# Designing a minibinder against a Pseudomonas cation transporter

Our target is a cation transporter from Pseudomonas.

Target sequence: MNLHDLSSHARAGHVDGLNLISLEGGNYYLLEARVSGQPFTLEDGHGHILHLRSLEHAREVLQPLPQLPALHLVQTQVHDEMCGMPDEPGMKPGPTSSH

Starting minibinder: SFYEAMIDRMSRDELIRAAEEMIRVVEREGLDRDEQMRFLMRYLRNSIRALKRHPNDKIAEERLMNAAKMIIREMIELLNQ

A model of the two together, with the target as the first chain:
């Protein structure tokens, strides 16, 4: 799905969510659109995943598009560094990543 | 396409095993020298881990299916170069 496709779905009211997925502790981001309950990764005009460097970069890319839902940051669950603490104690890991 | 239909029909456990095999193939064939493939491999690994931790999470399963489809598409593109 490219940005033109996203714009078309947004105008139809079918974009249910926008998620910025953090990879490798925030070194890389990808943009996921949920369209009628299905996930699609945003691509550039060359058929490659749109590589985003930050939340601000994502906002710049999305700024021209109409009728989008709020952008949510999705952290990769485990670590953003060498934390090393297992985060399986049930709920959740927020406190161990405060470095 | 045929690959996408196959992925859509996999159970959770089949999907995880298929995704782990895709990692082995990409690494064995050196396809992860390509920058796009390296990015997709990060996404695939993150998605495997998320589904293993939350096996009943339909969002995690859908993300892994999507990552696997993108890996296959990229493998085809690299083999046609």
């Amino acid at each position: 799905m490219n940005l033109h496709d996203l714009s078309s779905h947004a105008r139809a009211g079918h974009v249910d969510g926008l998620n910025l997925i953090s990879l490798e502790g925030g070194n890389y981001y990808l943009l996921e659109a949920r369209v009628s309950g299905q996930p699609f990764t945003l691509e550039d005009g060359h058929g490659h995943i749109l590589h985003l460097r930050s939340l601000e970069h994502a906002r710049e890319v999305l700024q021209p598009l109409p009728q989008l839902p709020a952008l949510h940051l999705v952290q990769t669950q485990v670590h953003d560094e060498m934390c090393g603490m297992p985060d399986e104690p049930g709920m959740k890991p927020g406190p161990t990543s405060s470095h | 396409s045929f690959y996408e239909a196959m992925i859509d029909r996999m159970s959770r456990d089949e999907l995880i095993r298929a995704a782990e095999e895709m990692i082995r193939v990409v690494e064995r064939e050196g396809l992860d020298r390509d920058e796009q493939m390296r990015f997709l491999m990060r996404y695939l690994r993150n998605s495997i881990r998320a589904l293993k931790r939350h096996p009943n999470d339909k969002i995690a399963e859908e993300r892994l299916m999507n990552a696997a489809k993108m890996i296959i598409r990229e493998m085809i593109e690299l083999l046609n170069q």

Every structure and effect we discuss comes from computational prediction, with nothing measured at the bench.

## Helices 3 and 4 against the target's strands

Our first mutant takes the binder's Gln36 to Asp and Ile59 to Arg, and it is predicted to weaken binding greatly. Gln36, on helix 3, rests against the target's His48 and Ile49 and hydrogen-bonds to His51, while Ile59, on helix 4, has no regular partner. The mutant cannot be placed reliably on the target, and we cannot separate the two mutations. The starting design remains our incumbent, the best so far.

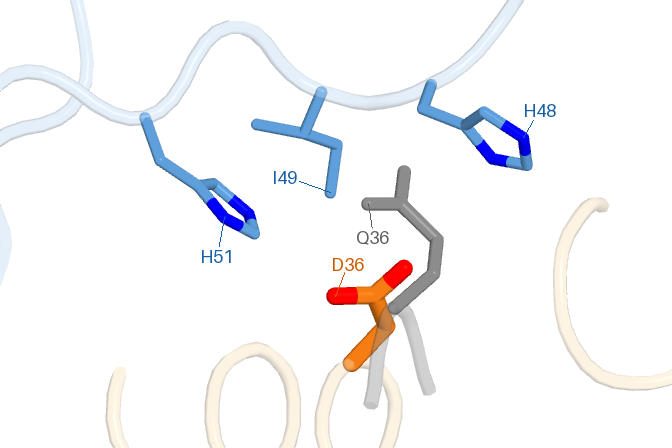
Gln36 to Asp, with the old side chain in gray, the new one in orange, and the target's His48, Ile49 and His51 in blue. Each close-up shows one of several predicted models, with close polar atoms joined by dashes; the text goes by what most predictions agree on, which may be fewer bonds.

Next we take Phe39 to Tyr, Arg42 to Lys and Met70 to Phe, a combination expected to reduce affinity. In the incumbent, Phe39 sits among the target's Leu23, Tyr28, Leu30, Ile49 and His51. Arg42 forms a salt bridge with target Glu24, and Met70 covers target Thr41 and Ile49. The new contacts are uncertain, so any of the three could be responsible.

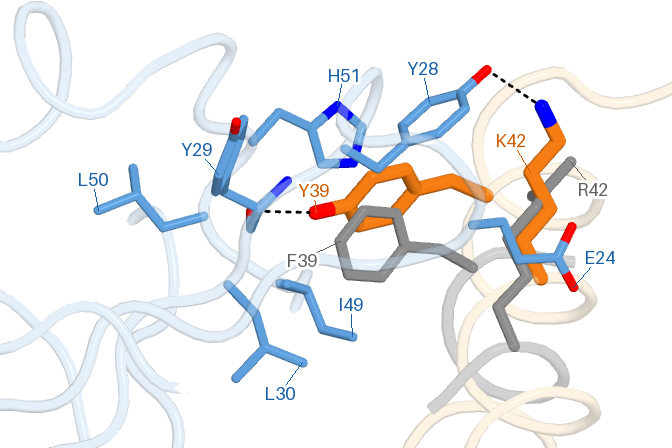
Phe39 to Tyr and Arg42 to Lys, near the target's Glu24, Tyr28, Leu30 and Ile49.

Asn66 to Ser, on helix 4, is predicted to be harmful. The asparagine hydrogen-bonds to the target's Thr41. Serine is also polar but shorter, so it may fail to bridge that gap.

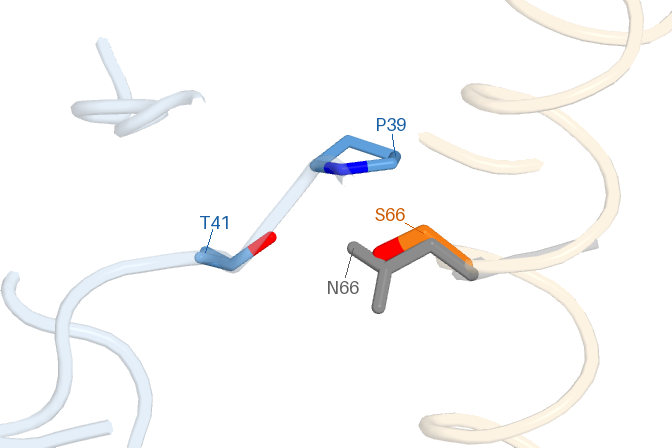
Asn66 to Ser, beside the target's Pro39 and Thr41.

What about Tyr43 to Phe, on helix 3? We get a large predicted loss of binding. Tyr43 leans on the target's Leu30, and the mutation removes only its hydroxyl. That group apparently matters, although this contact does not tell us why.

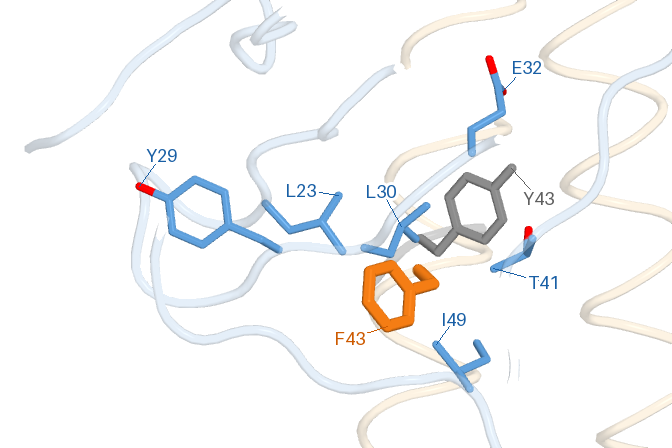
Tyr43 to Phe, facing the target's Leu23, Leu30, Glu32 and Thr41.

Pairing Phe39 to Tyr with Asn46 to Gln is predicted to strengthen binding. Tyr39 gives up contact with the target's Leu30 but hydrogen-bonds to the backbone of Tyr29. Gln46, one methylene longer than asparagine, stays against target Leu23, reaches Thr76, and hydrogen-bonds to the backbone of Ser22 and Glu24.

Nearby, binder Tyr43 picks up target Leu23, and binder Arg49 forms a salt bridge with target Glu24 as Arg42 loses its close packing there. Either mutation might supply the gain, and both go into the new incumbent.

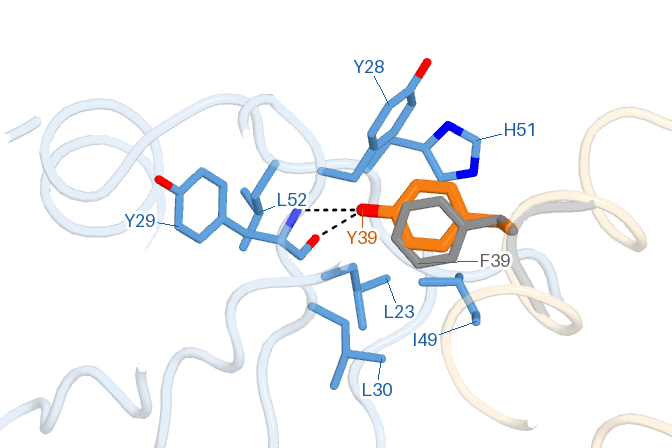
Phe39 to Tyr, among the target's Leu23, Tyr28, Tyr29, Ile49 and His51.

## Polar contacts and the aromatic center

From here, Gln46 to Val with Arg73 to Tyr is expected to reduce affinity sharply. A valine side chain cannot make glutamine's hydrogen bonds to the target backbone, and tyrosine lacks the charge that pairs Arg73 with target Glu43. Both losses are plausible causes.

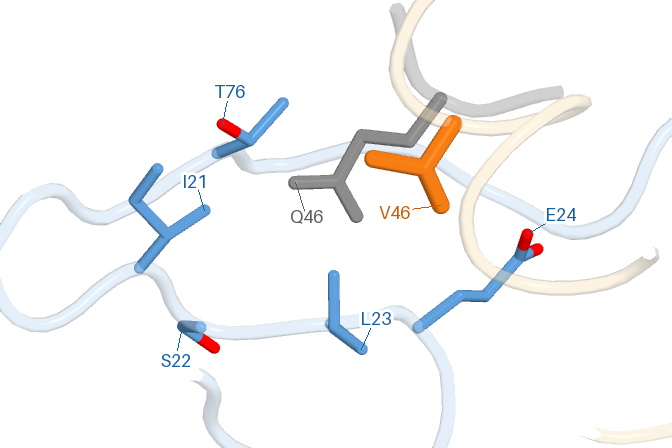
Gln46 to Val, near the target's Ser22, Leu23, Glu24 and Thr76.

Gln36 to Val together with Arg53 to His is predicted to be very harmful. In this incumbent, Gln36 hydrogen-bonds to the backbone of target Ile49, whereas Arg53 only grazes target Gln77. We might suspect the lost hydrogen bond, but the valine is never tested alone.

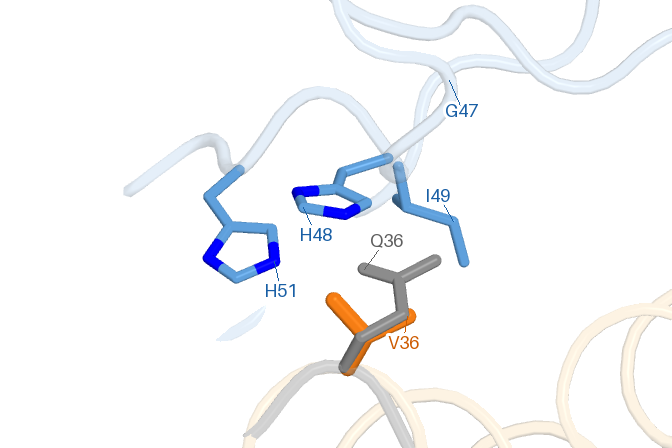
Gln36 to Val, beside the target's Gly47, His48, Ile49 and His51.

When we take Tyr39 to Val and Arg63 to Met, predicted binding weakens greatly. Valine is probably too small to fill the ring's place between the target's Leu23, Tyr28, Ile49 and His51. Methionine might preserve Arg63's contact with target Ile21, but it cannot keep the salt bridge to Glu32.

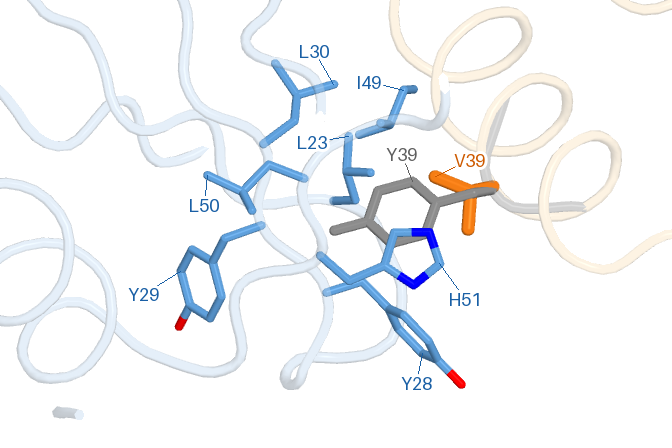
Tyr39 to Val, among the target's Leu23, Tyr28, Ile49 and His51.

Now consider Tyr39 to Met with Tyr43 to Ile, where the expected reduction in affinity is large. These rings, one helical turn apart, both touch the target's Leu23, and without them the binder finds no convincing placement. Hydrophobic character alone seems insufficient for this pair.

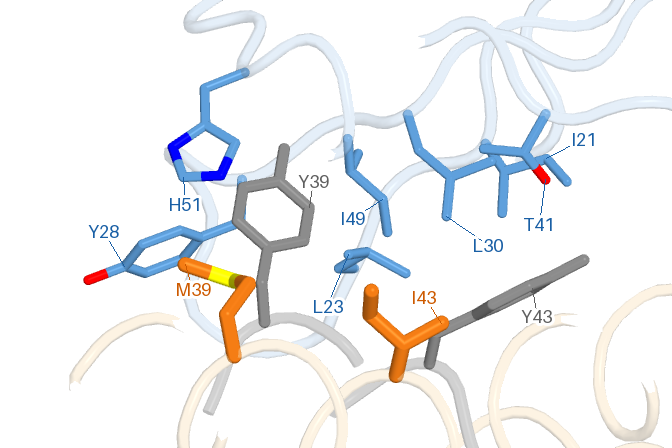
Tyr39 to Met and Tyr43 to Ile, facing the target's Leu23, Tyr28, Leu30 and Ile49.

Gln36 to Asn, on its own, is predicted to be helpful. The shorter amide keeps its contact with target His48 and its hydrogen bond to the Ile49 backbone, though it no longer nestles against Ile49.

Elsewhere, binder Tyr39 and Arg73 gain hydrogen bonds to the target backbone at Leu52 and Gly47, respectively, and Met70 meets target Glu43. Perhaps the shorter side chain lets both helices settle more snugly. We carry Asn36 forward.

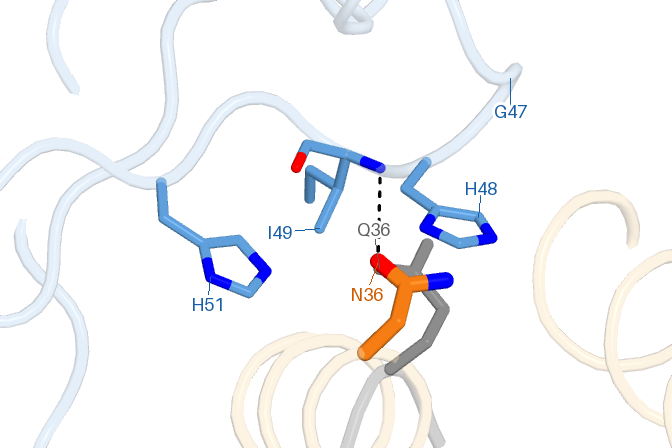
Gln36 to Asn, beside the target's Gly47, His48, Ile49 and His51.

## In and around the contact face

Ala67 to Met, on helix 4, is predicted to weaken binding severely. Ala67 has no lasting contact with the target, so the interface offers no direct explanation. The larger side chain may disturb the binder's own packing.

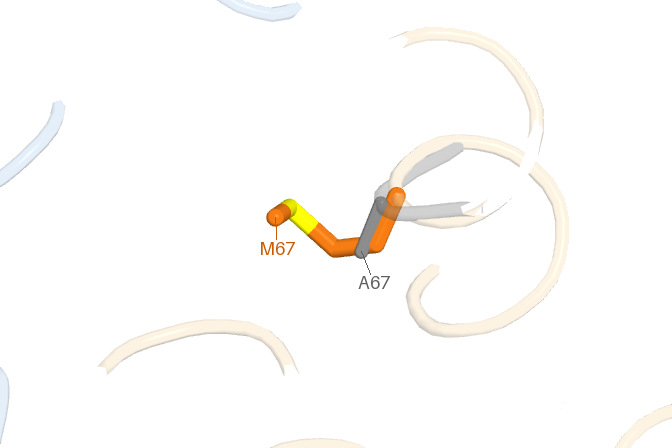
Ala67 to Met, with no target residue close enough to draw.

Combining Tyr43 to Trp with Ala67 to Met is also predicted to be very harmful. Tyr43 lies against the target's Leu23 and Leu30, where tryptophan might be too bulky. But Met67 does great damage alone, so we cannot assign this loss to the larger ring.

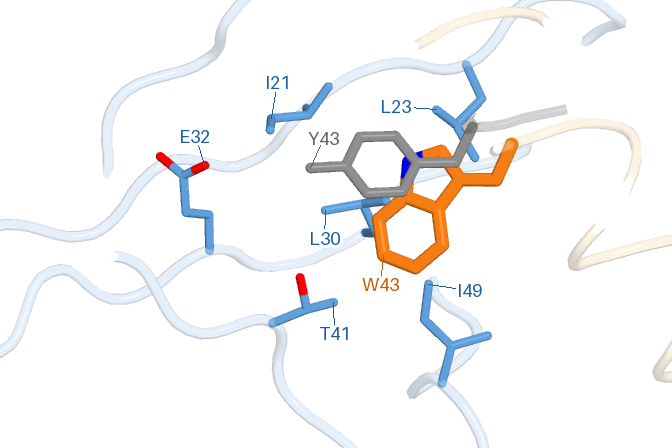
Tyr43 to Trp, facing the target's Ile21, Leu23, Leu30 and Glu32.

Back on helix 3, Asn36 to Asp is predicted to be harmless, with essentially no change in binding. Aspartate retains a hydrogen bond to the target's Ile49 backbone and adds bonds to His48 and His51. Losses elsewhere may offset these, including binder Met70 against target Glu43 and binder Arg73's bond to target Gly47.

The incumbent keeps Asn36. Notice that tolerating aspartate here casts suspicion on Arg59 in our first mutant, although the surrounding sequence differs.

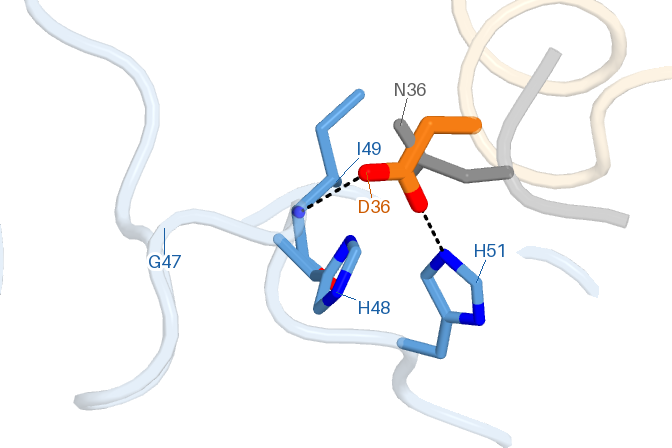
Asn36 to Asp, beside the target's Gly47, His48, Ile49 and His51.

The next mutant takes Tyr39 to Phe, Glu74 to Gln and Glu77 to Asp, and it is expected to enhance affinity. Phe39 surrenders the hydrogen bonds to the target backbone at Tyr29 and Leu52 but regains Leu30. Binder Arg42 replaces Arg49 as the salt-bridge partner of target Glu24.

On helix 4, Gln74 just brushes target His48, as both glutamates did, and Asp77 has no steady partner. The gain could reflect better nonpolar packing, less negative charge, or both. All three mutations enter the incumbent.

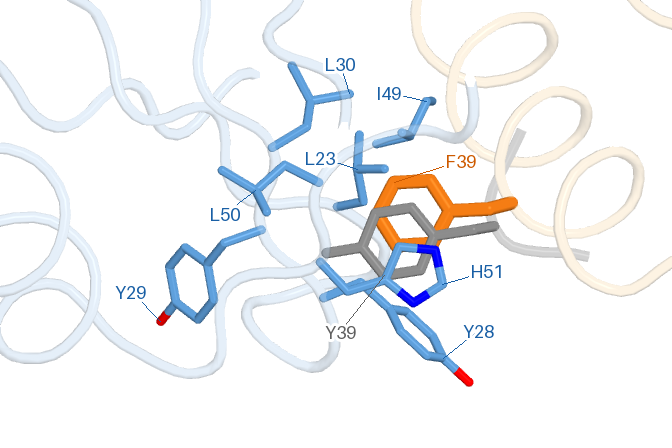
Tyr39 to Phe, among the target's Leu23, Tyr28, Tyr29, Leu30 and Ile49.

On that background, Tyr43 to Trp, His54 to Asn and Ala67 to Met together bring a steep drop in expected affinity. His54 lies in a binder loop, and of the three only Tyr43 steadily touches the target. Met67 could again be enough to explain the result.

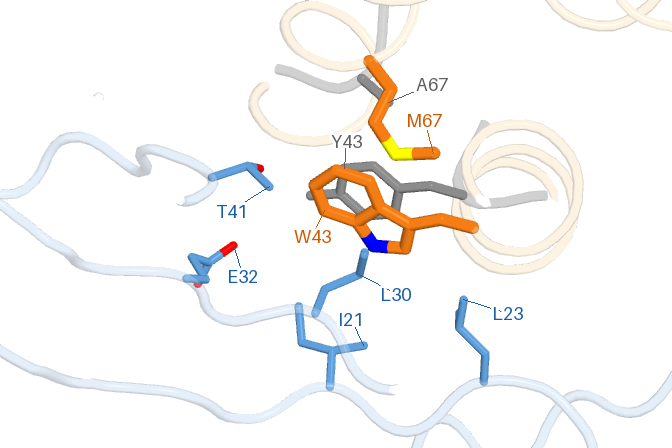
Tyr43 to Trp and Ala67 to Met, with the target's Leu23, Leu30, Glu32 and Thr41.

With just Tyr43 to Trp and Ala67 to Met, binding is still predicted to be far weaker than the incumbent's. The loop mutation is therefore not needed for the loss. We cannot tell whether tryptophan keeps tyrosine's contacts with target Leu23 and Leu30, because the binder's position is too uncertain.

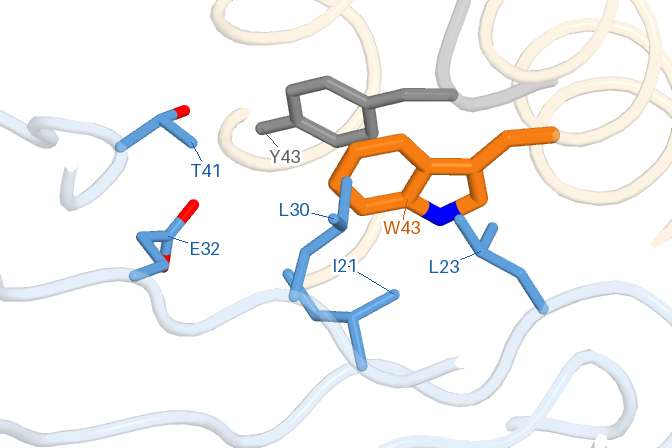
Tyr43 to Trp, near the target's Ile21, Leu23, Leu30 and Thr41.

Glu27 to Arg, alongside Tyr43 to Trp and Ala67 to Met, is predicted to be strongly harmful. Glu27 sits on helix 2 without a consistent target contact, and reversing its charge does not rescue the other two mutations.

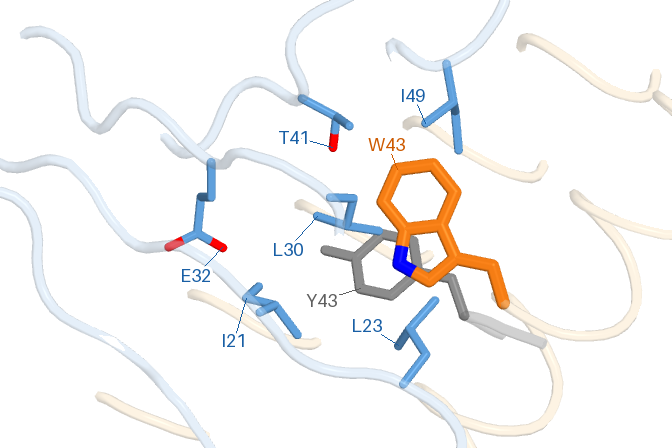
Tyr43 to Trp, surrounded by the target's Leu23, Leu30, Thr41 and Ile49.

## The whole interface

Our best design carries Gln36 to Asn, Asn46 to Gln, Glu74 to Gln and Glu77 to Asp, with position 39 back at phenylalanine. Its interface is modelled with confidence, and it is predicted to bind far better than the starting design.

Final sequence: SFYEAMIDRMSRDELIRAAEEMIRVVEREGLDRDENMRFLMRYLRQSIRALKRHPNDKIAEERLMNAAKMIIRQMIDLLNQ

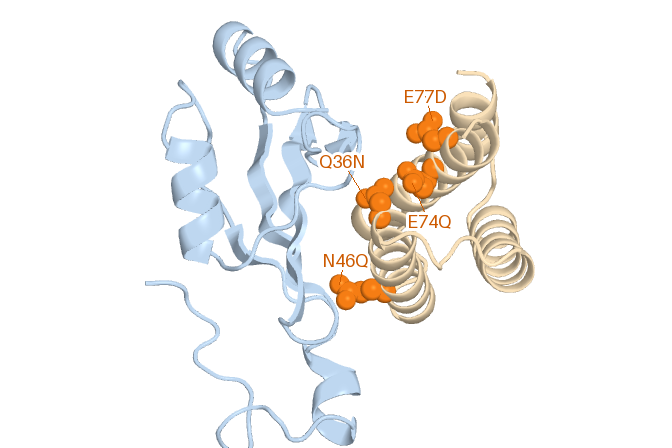
The whole final complex, with the target in pale blue, the binder in pale orange, and side chains that differ from the start as orange spheres.

So what does this target want? The predictions favor an aromatic center on helix 3, with Phe39 and Tyr43 over the target's Leu23 and Leu30, and Leu40 against its Ile49. Position 39 also accommodates tyrosine, while position 43 appears to need its hydroxyl.

On either side, they favor hydrogen-bonding side chains of suitable length: a short Asn or Asp at 36 for the target's Ile49 backbone, and probably the longer Gln at 46 for its Ser22 backbone and Thr76. On helix 4, Asn66 bonds to target Thr41, with Met70 lying alongside.

Around this center, the best design matches charges. Binder Arg42, Arg53, Arg63 and Arg73 meet target Glu24, Asp80, Glu32 and Glu43, respectively, and binder Glu62 meets target Arg34, though no mutant tests one of these bridges alone.

The predictions argue most directly against Phe at 43, Ser at 66, and Met in place of the small Ala67. Less certainly, because the evidence comes from combined mutations, they discourage trading the central rings or their flanking amides for aliphatic side chains.